# Exploring a nanobody interface with an Alba-like protein

The target is the DNA/RNA-binding protein Alba-like domain-containing protein from Auxenochlorella protothecoides.

Target sequence: MTYLSTAKRHLQQHGSVHITALGTALSSLVTLSEVLKNSKLVDEVKLTTCLEHFKDEFSDRQKPKMDIMLTKSAAFDKIMAEEAKKQNDHAGVHGVQVHFPSE

Starting nanobody, numbered sequentially: QVQLVESGGGLVQAGGSLRLSCAASGRISSNYLMGWFRQAPGKERESVAAINWDGSWTHYADSVKGRFTISRDNSKNTVYLQMNSLKPEDTAVYYCAAIAAIEIGGPPTTDYWGQGTQVTVSS

Co-folded model of the target and the binder:
Amino acid sequence: MTYLSTAKRHLQQHGSVHITALGTALSSLVTLSEVLKNSKLVDEVKLTTCLEHFKDEFSDRQKPKMDIMLTKSAAFDKIMAEEAKKQNDHAGVHGVQVHFPSE
Amino acid sequence: QVQLVESGGGLVQAGGSLRLSCAASGRISSNYLMGWFRQAPGKERESVAAINWDGSWTHYADSVKGRFTISRDNSKNTVYLQMNSLKPEDTAVYYCAAIAAIEIGGPPTTDYWGQGTQVTVSS
Repeated sequence: MTYLSTAKRHLQQHGSVHITALGTALSSLVTLSEVLKNSKLVDEVKLTTCLEHFKDEFSDRQKPKMDIMLTKSAAFDKIMAEEAKKQNDHAGVHGVQVHFPSE
Repeated sequence: QVQLVESGGGLVQAGGSLRLSCAASGRISSNYLMGWFRQAPGKERESVAAINWDGSWTHYADSVKGRFTISRDNSKNTVYLQMNSLKPEDTAVYYCAAIAAIEIGGPPTTDYWGQGTQVTVSS
């Protein structure tokens, strides 16, 4: 299951989705968030950035962290229904898939 | 590992009030959203209310807005749902849950669910 499909399921089931990323994964979070926004599926509620500390007795390392909270837009259900109809009408046409680990 | 235990359910007449509590037995990181869900017989489970770790964000289902209030007390590791102006259609098993953030590039995460508490609203 892709992160996009997981985010859509969270939105459907909970009305919102909380997404977080560290370090080099930040760009993937930005991409996912922008795909959802450009599809008009979500409204952004909150975006937080910080540096997360990784301490031991000999070192103190930091990674950038990003958290975003998104909620269903008013158009979410309509767009999801339209999306499902388009996939049925274009059977055999493969959409672009972002390669993330499945759940 | 976290255990969530709901309390405060019961039988109440329409127009009445109940306060549900959800006590957590372990640490819940800031990457978790706390929420109340409900499931009536023969229906799918639905979100009722949600609150983030510091209480700065809350969300409510349209069906409960203005009647239900979610809150939390981090010193007691407890989340509350104040339910006012109850209606027979609010009858359901209410579950407390800790819903993990989607961690991109991170380890798998686990959601935590309570066992549920019955709320019955008689007309």

All structures and outcomes here are computed predictions, with no binding measured.

## Mutant 1

Problem: Binder Leu33 grazes target Ser16 and Met69, Trp53 has no stable contact, and Glu103 rests against target Thr20. Is predicted binding preserved, improved or reduced after changing leucine 33 to tyrosine, tryptophan 53 to tyrosine and glutamate 103 to isoleucine?

Solution: Greatly reduced. No reliable binding arrangement emerges, so contacts cannot identify the cause. The starting design remains the parent sequence.

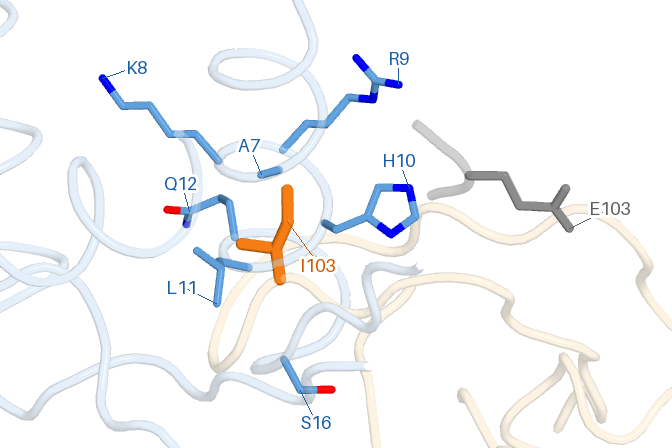
Glutamate 103 to isoleucine, overlaid on the parent's pose, with the old side chain gray, the new orange, and target residues including His10 blue. Here and below, any dashes link polar atoms that lie close in one sampled model; only those that persist from model to model count as bonds in the text.

## Mutant 2

Problem: Binder Trp57 touches target Ser16, Val45, Met69 and Thr71, while Ile104 meets target Tyr3, Ile19, Ser28 and Leu29. Is tryptophan 57 to leucine with isoleucine 104 to valine predicted to be better, worse or tied?

Solution: Worse. Leu57 trades target Ser16 and Thr71 for Lys46, and Val104 trades target Ile19 for Ala25. The smaller side chains may fill these sites less completely.

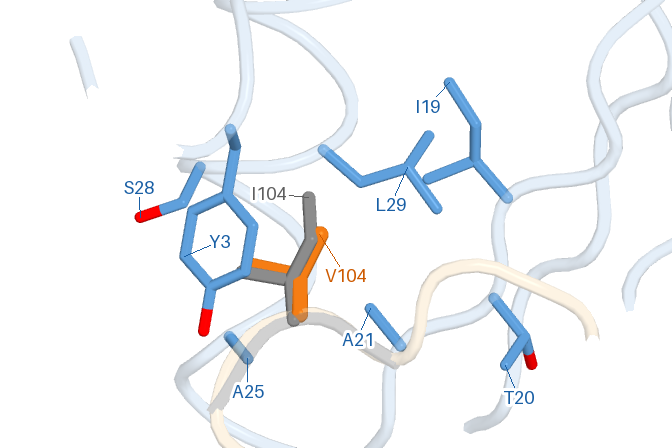
Isoleucine 104 to valine, with target Tyr3, Ile19, Ala25 and Leu29.

## Mutant 3

Problem: Binder Leu33 brushes target Ser16 and Met69, Ala100 grazes target His10, and Thr109 has no lasting contact. With leucine 33 to tyrosine, alanine 100 to proline and threonine 109 to leucine, is the nanobody expected to hold on as well?

Solution: Yes, and even better, so all three enter the parent sequence. Tyr33 hydrogen-bonds to target Ser16 and lies against His18 and Met69, while the other replacements add no contacts. The ring plausibly helps, and proline may stiffen CDR3, but neither effect is isolated.

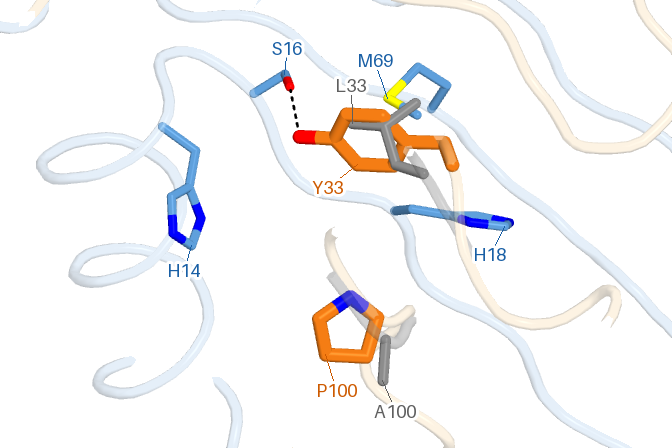
Leucine 33 to tyrosine and alanine 100 to proline, with target Ser16, His18 and Met69.

## Mutant 4

Problem: In the binder's CDR3, Glu103 leans on target Thr20 and Asp111 just reaches target His14. Is glutamate 103 to leucine with aspartate 111 to glutamate predicted to be beneficial, detrimental or neutral?

Solution: Beneficial, and both are kept. Glu111 hydrogen-bonds to target His14, probably thanks to its extra length. Leu103 stays on target Thr20, where an uncharged side chain may be easier to bury.

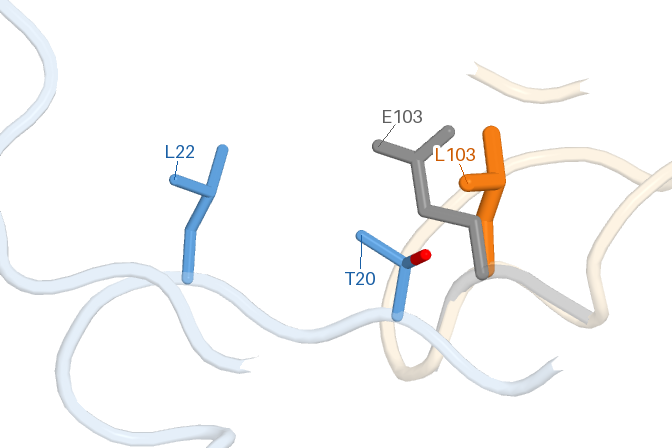
Glutamate 103 to leucine, with target Thr20 and Leu22.

## Mutant 5

Problem: Binder Trp57, in CDR2, covers target Val45, Lys46 and Met69, and Glu111 bonds to target His14. Is tryptophan 57 to histidine with glutamate 111 to alanine a predicted upgrade?

Solution: No, it is a large downgrade, without a dependable pose. Shrinking the ring and removing a hydrogen-bonding group may loosen two anchors together.

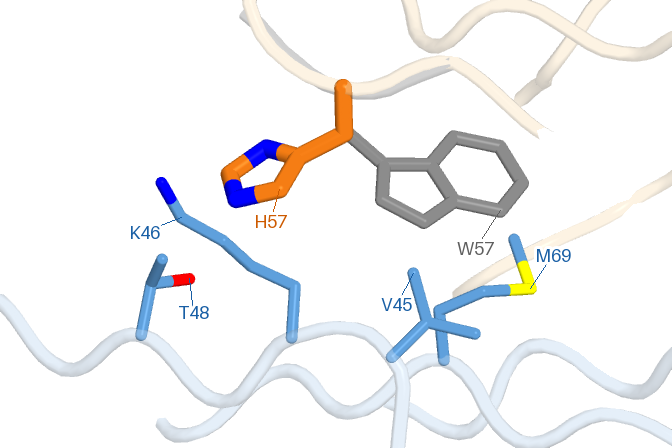
Tryptophan 57 to histidine, overlaid on the parent's pose, with target Val45, Lys46 and Met69.

## Mutant 6

Problem: Binder Tyr33 sits against target His18 and Met69, and Glu111 bonds to target His14. Is modelled binding preserved, improved or reduced on reverting tyrosine 33 to leucine and glutamate 111 to aspartate?

Solution: Reduced. Leu33 keeps both packing partners, but Asp111 loses target His14, suggesting that aspartate is too short.

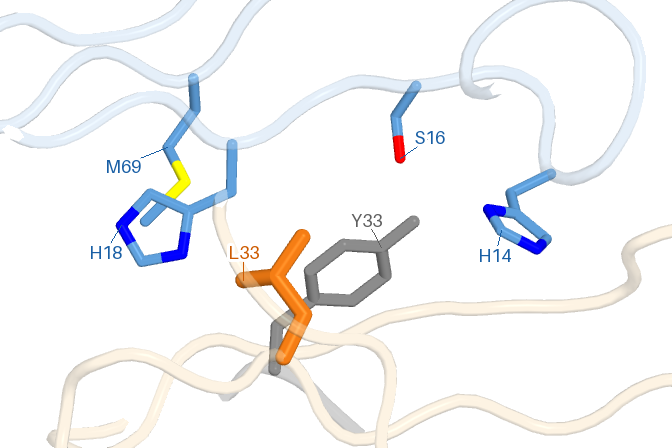
Tyrosine 33 to leucine, with target His18 and Met69.

## Mutant 7

Problem: Binder Tyr33 contacts target His18 and Met69, and Ile99 contacts target His14. Is tyrosine 33 to leucine with isoleucine 99 to tryptophan computed to be better, worse or tied?

Solution: Far worse. Both positions keep their partners, and Trp99 even hydrogen-bonds to target His14. The contacts do not explain the drop, though tryptophan's bulk might strain CDR3.

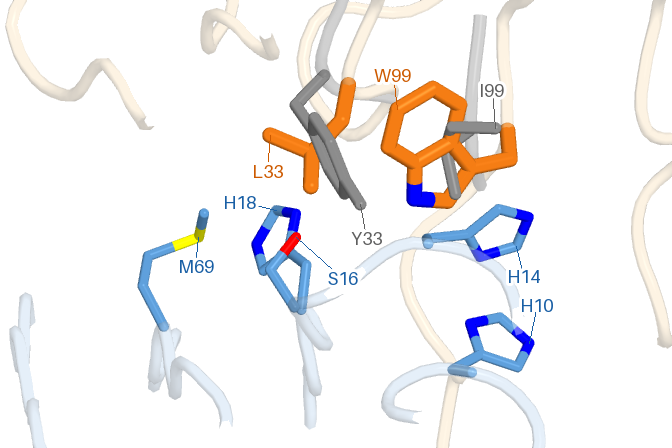
Tyrosine 33 to leucine and isoleucine 99 to tryptophan, with target His14, His18 and Met69.

## Mutant 8

Problem: Binder Pro100 skims target His10 and His18, while Ile104 nestles among target Tyr3, Ile19, Ala25, Ser28 and Leu29. After proline 100 to histidine and isoleucine 104 to valine, is the predicted hold as good?

Solution: No, it is much weaker. The nanobody shifts, His100 meets target His10, and Val104 packs against only target Tyr3 and Ala25. A looser loop and an underfilled pocket could both contribute.

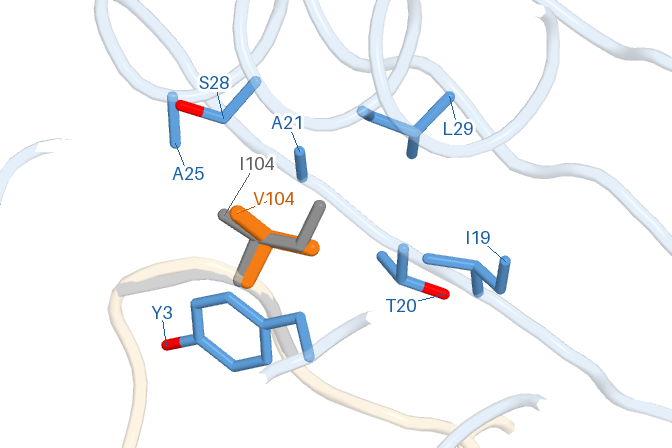
Isoleucine 104 to valine, with target Tyr3, Ile19, Ala25 and Leu29.

## Mutant 9

Problem: Binder Trp57 lies across target Val45, Lys46 and Met69, and Glu111 bonds to target His14. Is tryptophan 57 to valine with glutamate 111 to asparagine expected to be beneficial, detrimental or neutral?

Solution: Strongly detrimental, with no convincing complex. Valine probably covers too little surface, and asparagine may lack the reach.

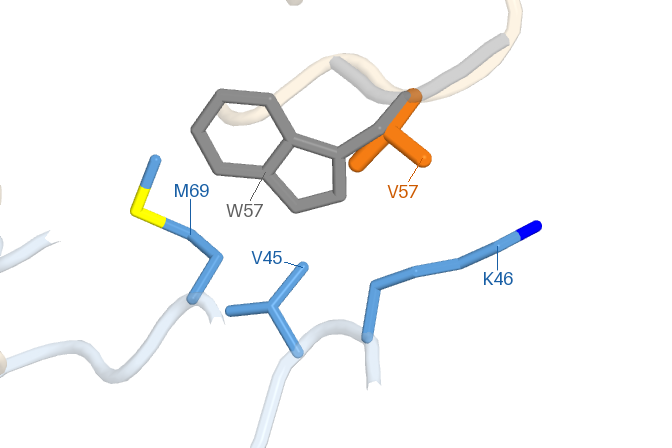
Tryptophan 57 to valine, overlaid on the parent's pose, with target Val45, Lys46 and Met69.

## Mutant 10

Problem: Binder Pro100 brushes target His10 and His18, and Leu103 touches target Thr20. Is proline 100 to leucine with leucine 103 to valine a predicted upgrade?

Solution: No, it is a steep downgrade, and the nanobody's placement becomes uncertain. Since proline touches so little, any cost of losing it may lie in loop shape.

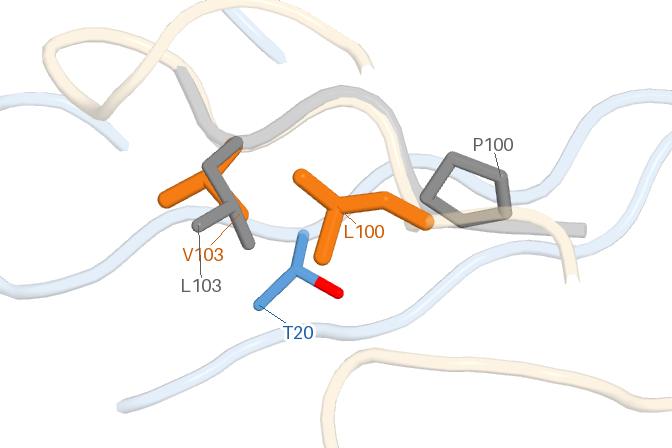
Leucine 103 to valine and proline 100 to leucine, with target Thr20.

## Mutant 11

Problem: Binder Leu103 rests on target Thr20, while binder Thr110 has no regular partner. Is predicted binding preserved, improved or reduced following leucine 103 to isoleucine and threonine 110 to aspartate?

Solution: Improved, and both join the parent sequence. Neither gains a partner, but binder Tyr33 bonds to the backbone of target Ser16, and binder Trp53 meets target His18 and Asp67, suggesting better overall seating. With Tyr33 and Ile103 both accepted, losing Trp53 becomes the main suspect in mutant 1.

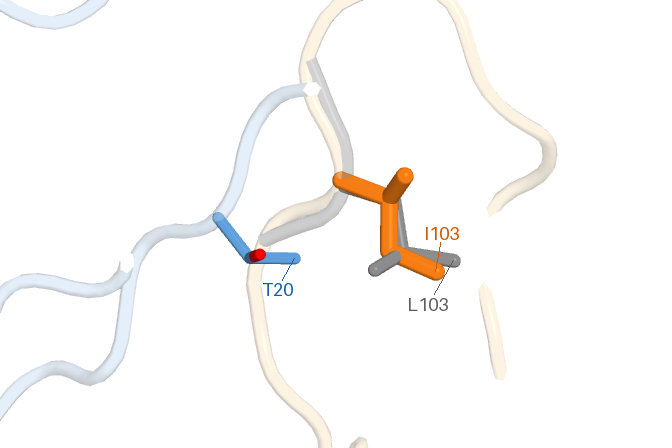
Leucine 103 to isoleucine, with target Thr20.

## Mutant 12

Problem: Binder Tyr32 grazes target His18, and Ile102 tucks among target Tyr3, Thr6, Ala7, His10 and Val17. Is tyrosine 32 to leucine with isoleucine 102 to tyrosine predicted to be better, worse or tied?

Solution: Far worse, with no trustworthy pose. Tyrosine may be too large for this pocket between helix and strand, although the replacement at 32 could also matter.

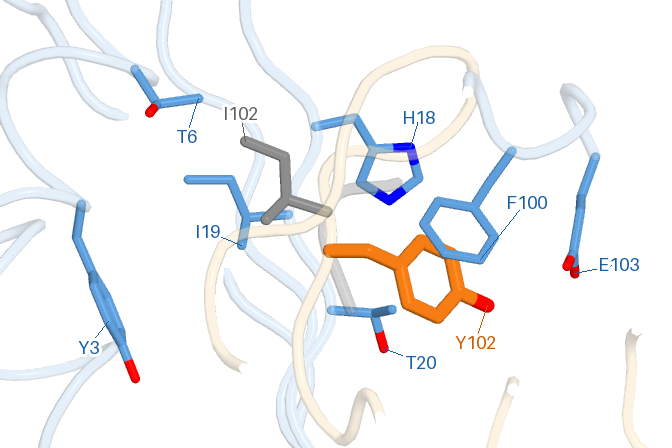
Isoleucine 102 to tyrosine, with target Tyr3, Thr6, His18 and Thr20.

## Mutant 13

Problem: Binder Tyr33 engages target Ser16, His18 and Met69, and Ile99 touches target His14. With tyrosine 33 to glutamine and isoleucine 99 to tyrosine, does the modelled nanobody hold on as well?

Solution: No, far less well. Gln33 bonds to target Ser16 but loses His18, Tyr99 stays on target His14, and binder Trp53 disengages. Poorer packing around target His18 may contribute.

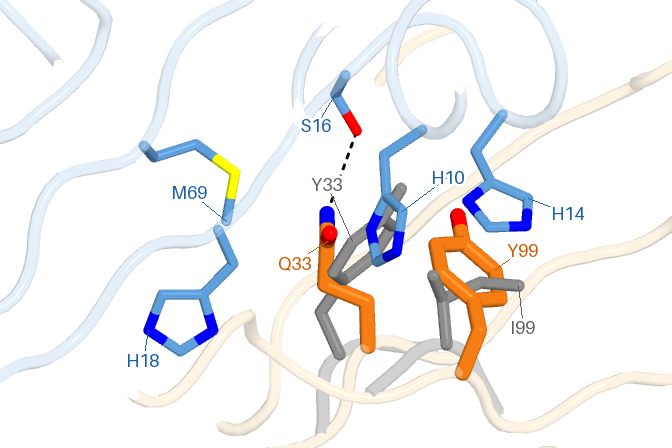
Tyrosine 33 to glutamine and isoleucine 99 to tyrosine, with target His14, Ser16 and His18.

## Mutant 14

Problem: Binder Tyr33 hydrogen-bonds to the backbone of target Ser16, and Gly105's backbone bonds to target Tyr3. Is tyrosine 33 to phenylalanine with glycine 105 to alanine predicted to be beneficial, detrimental or neutral?

Solution: About neutral, so the parent sequence stays. Phe33 loses the hydrogen bond but packs against target Ser16, His18 and Met69, while Ala105 keeps its backbone bond. The ring at 33 seems more important than the hydroxyl.

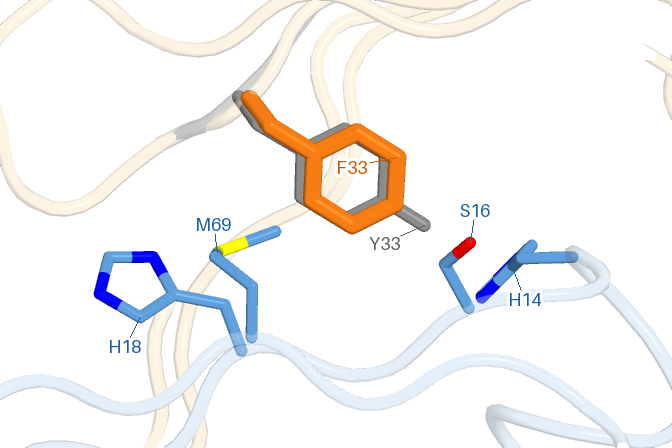
Tyrosine 33 to phenylalanine, with target Ser16, His18 and Met69.

## Mutant 15

Problem: Binder Tyr33 engages target Ser16, His18 and Met69; Ala101 touches target His18; and Ile104 meets target Tyr3, Ile19, Ala21, Ala25 and Leu29. Do tyrosine 33 to glycine, alanine 101 to phenylalanine and isoleucine 104 to leucine make a predicted upgrade?

Solution: No, a major downgrade. Phe101 adds target Thr20 and Leu104 keeps most partners, but binder Gly33 and Trp53 lose their contacts. Removing the ring at 33 plausibly leaves a gap.

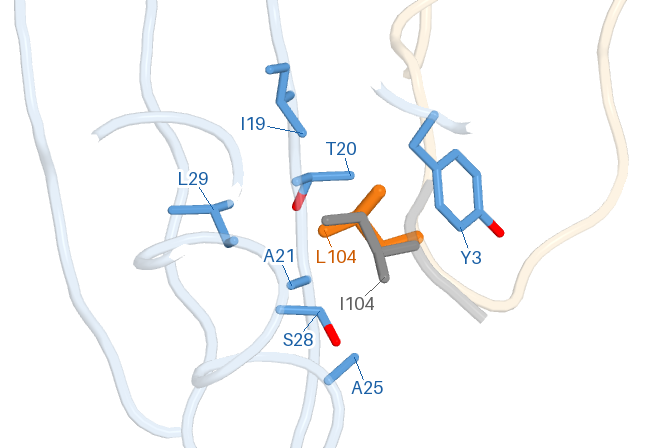
Isoleucine 104 to leucine, with target Tyr3, Ile19, Ala21 and Leu29.

## Mutant 16

Problem: Binder Ser30 skims target His18 and Lys65, and Glu111 bonds to target His14. Is computed binding preserved, improved or reduced after serine 30 to threonine and glutamate 111 to proline?

Solution: Reduced. Thr30 only grazes target His18, and Pro111 cannot supply the hydrogen bond, a likely cost. Binder Tyr33 also loses its bond, and Trp53 its packing.

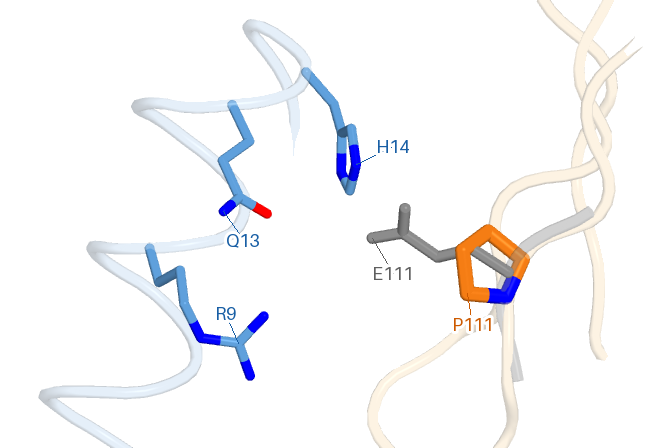
Glutamate 111 to proline, with target Arg9, Gln13 and His14.

## Mutant 17

Problem: Binder Ser30 and Tyr32 lightly touch target His18, and Ile99 presses on target His14. Are serine 30 to lysine, tyrosine 32 to phenylalanine and isoleucine 99 to phenylalanine together predicted to be better, worse or tied?

Solution: Far worse. Lys30 gains nothing, Phe32 and Trp53 lose contact, and Phe99 remains on target His14. A ring at 99 again accompanies a large drop, perhaps by disturbing the nanobody's seating.

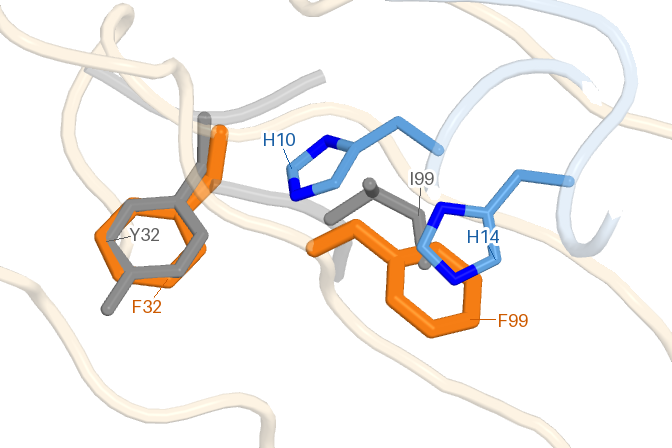
Isoleucine 99 to phenylalanine and tyrosine 32 to phenylalanine, with target His10 and His14.

## Mutant 18

Problem: Binder Tyr32 brushes target His18, and Pro100 skims target His10 and His18. After tyrosine 32 to serine and proline 100 to serine, is the expected hold as good?

Solution: No, it is far poorer, with no settled pose. Such light contacts cannot explain this, so the old residues may support the loops' shapes.

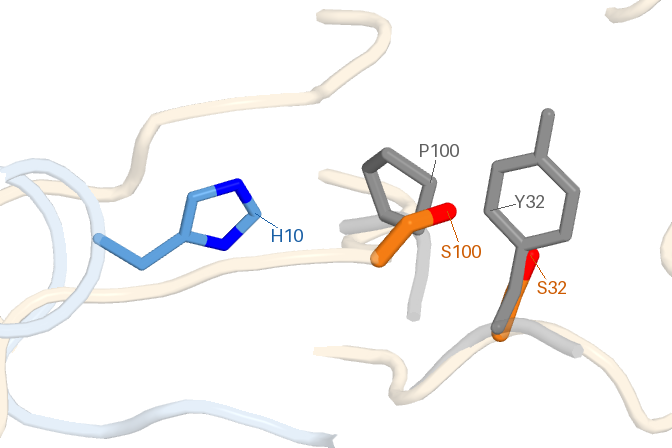
Proline 100 to serine and tyrosine 32 to serine, overlaid on the parent's pose, with target His10.

## What the predictions favor

The best design is mutant 11, predicted to be far better than the start. It carries Tyr33, Pro100, Ile103, Leu109, Asp110 and Glu111.

Final sequence: QVQLVESGGGLVQAGGSLRLSCAASGRISSNYYMGWFRQAPGKERESVAAINWDGSWTHYADSVKGRFTISRDNSKNTVYLQMNSLKPEDTAVYYCAAIPAIIIGGPPLDEYWGQGTQVTVSS

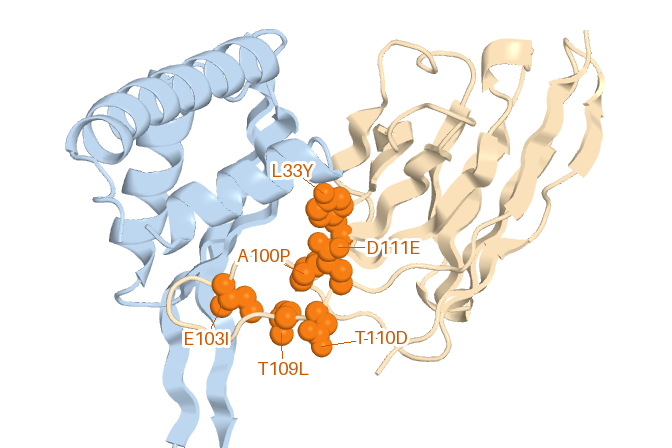
The final complex, with the target pale blue, the binder pale orange and the replaced side chains as orange spheres.

The predictions favor a CDR3 whose backbone pairs with the target strand at His18 and Thr20, with binder Ile102 and Ile104 filling the neighboring pockets and Ile103 resting on target Thr20. Beside it, they favor an aromatic ring at binder position 33 and tryptophans at 53 and 57, covering the target's strands around His18, Asp67 and Met69. Target His14 appears best served by binder Phe37, a compact Ile99 and a glutamate at 111 long enough to hydrogen-bond.

They disfavor rings at binder positions 99 and 102, smaller side chains at 33, 57, 104 and 111, and the loss of Tyr32 or Pro100. Because every mutant combines replacements, each of these preferences remains an inference.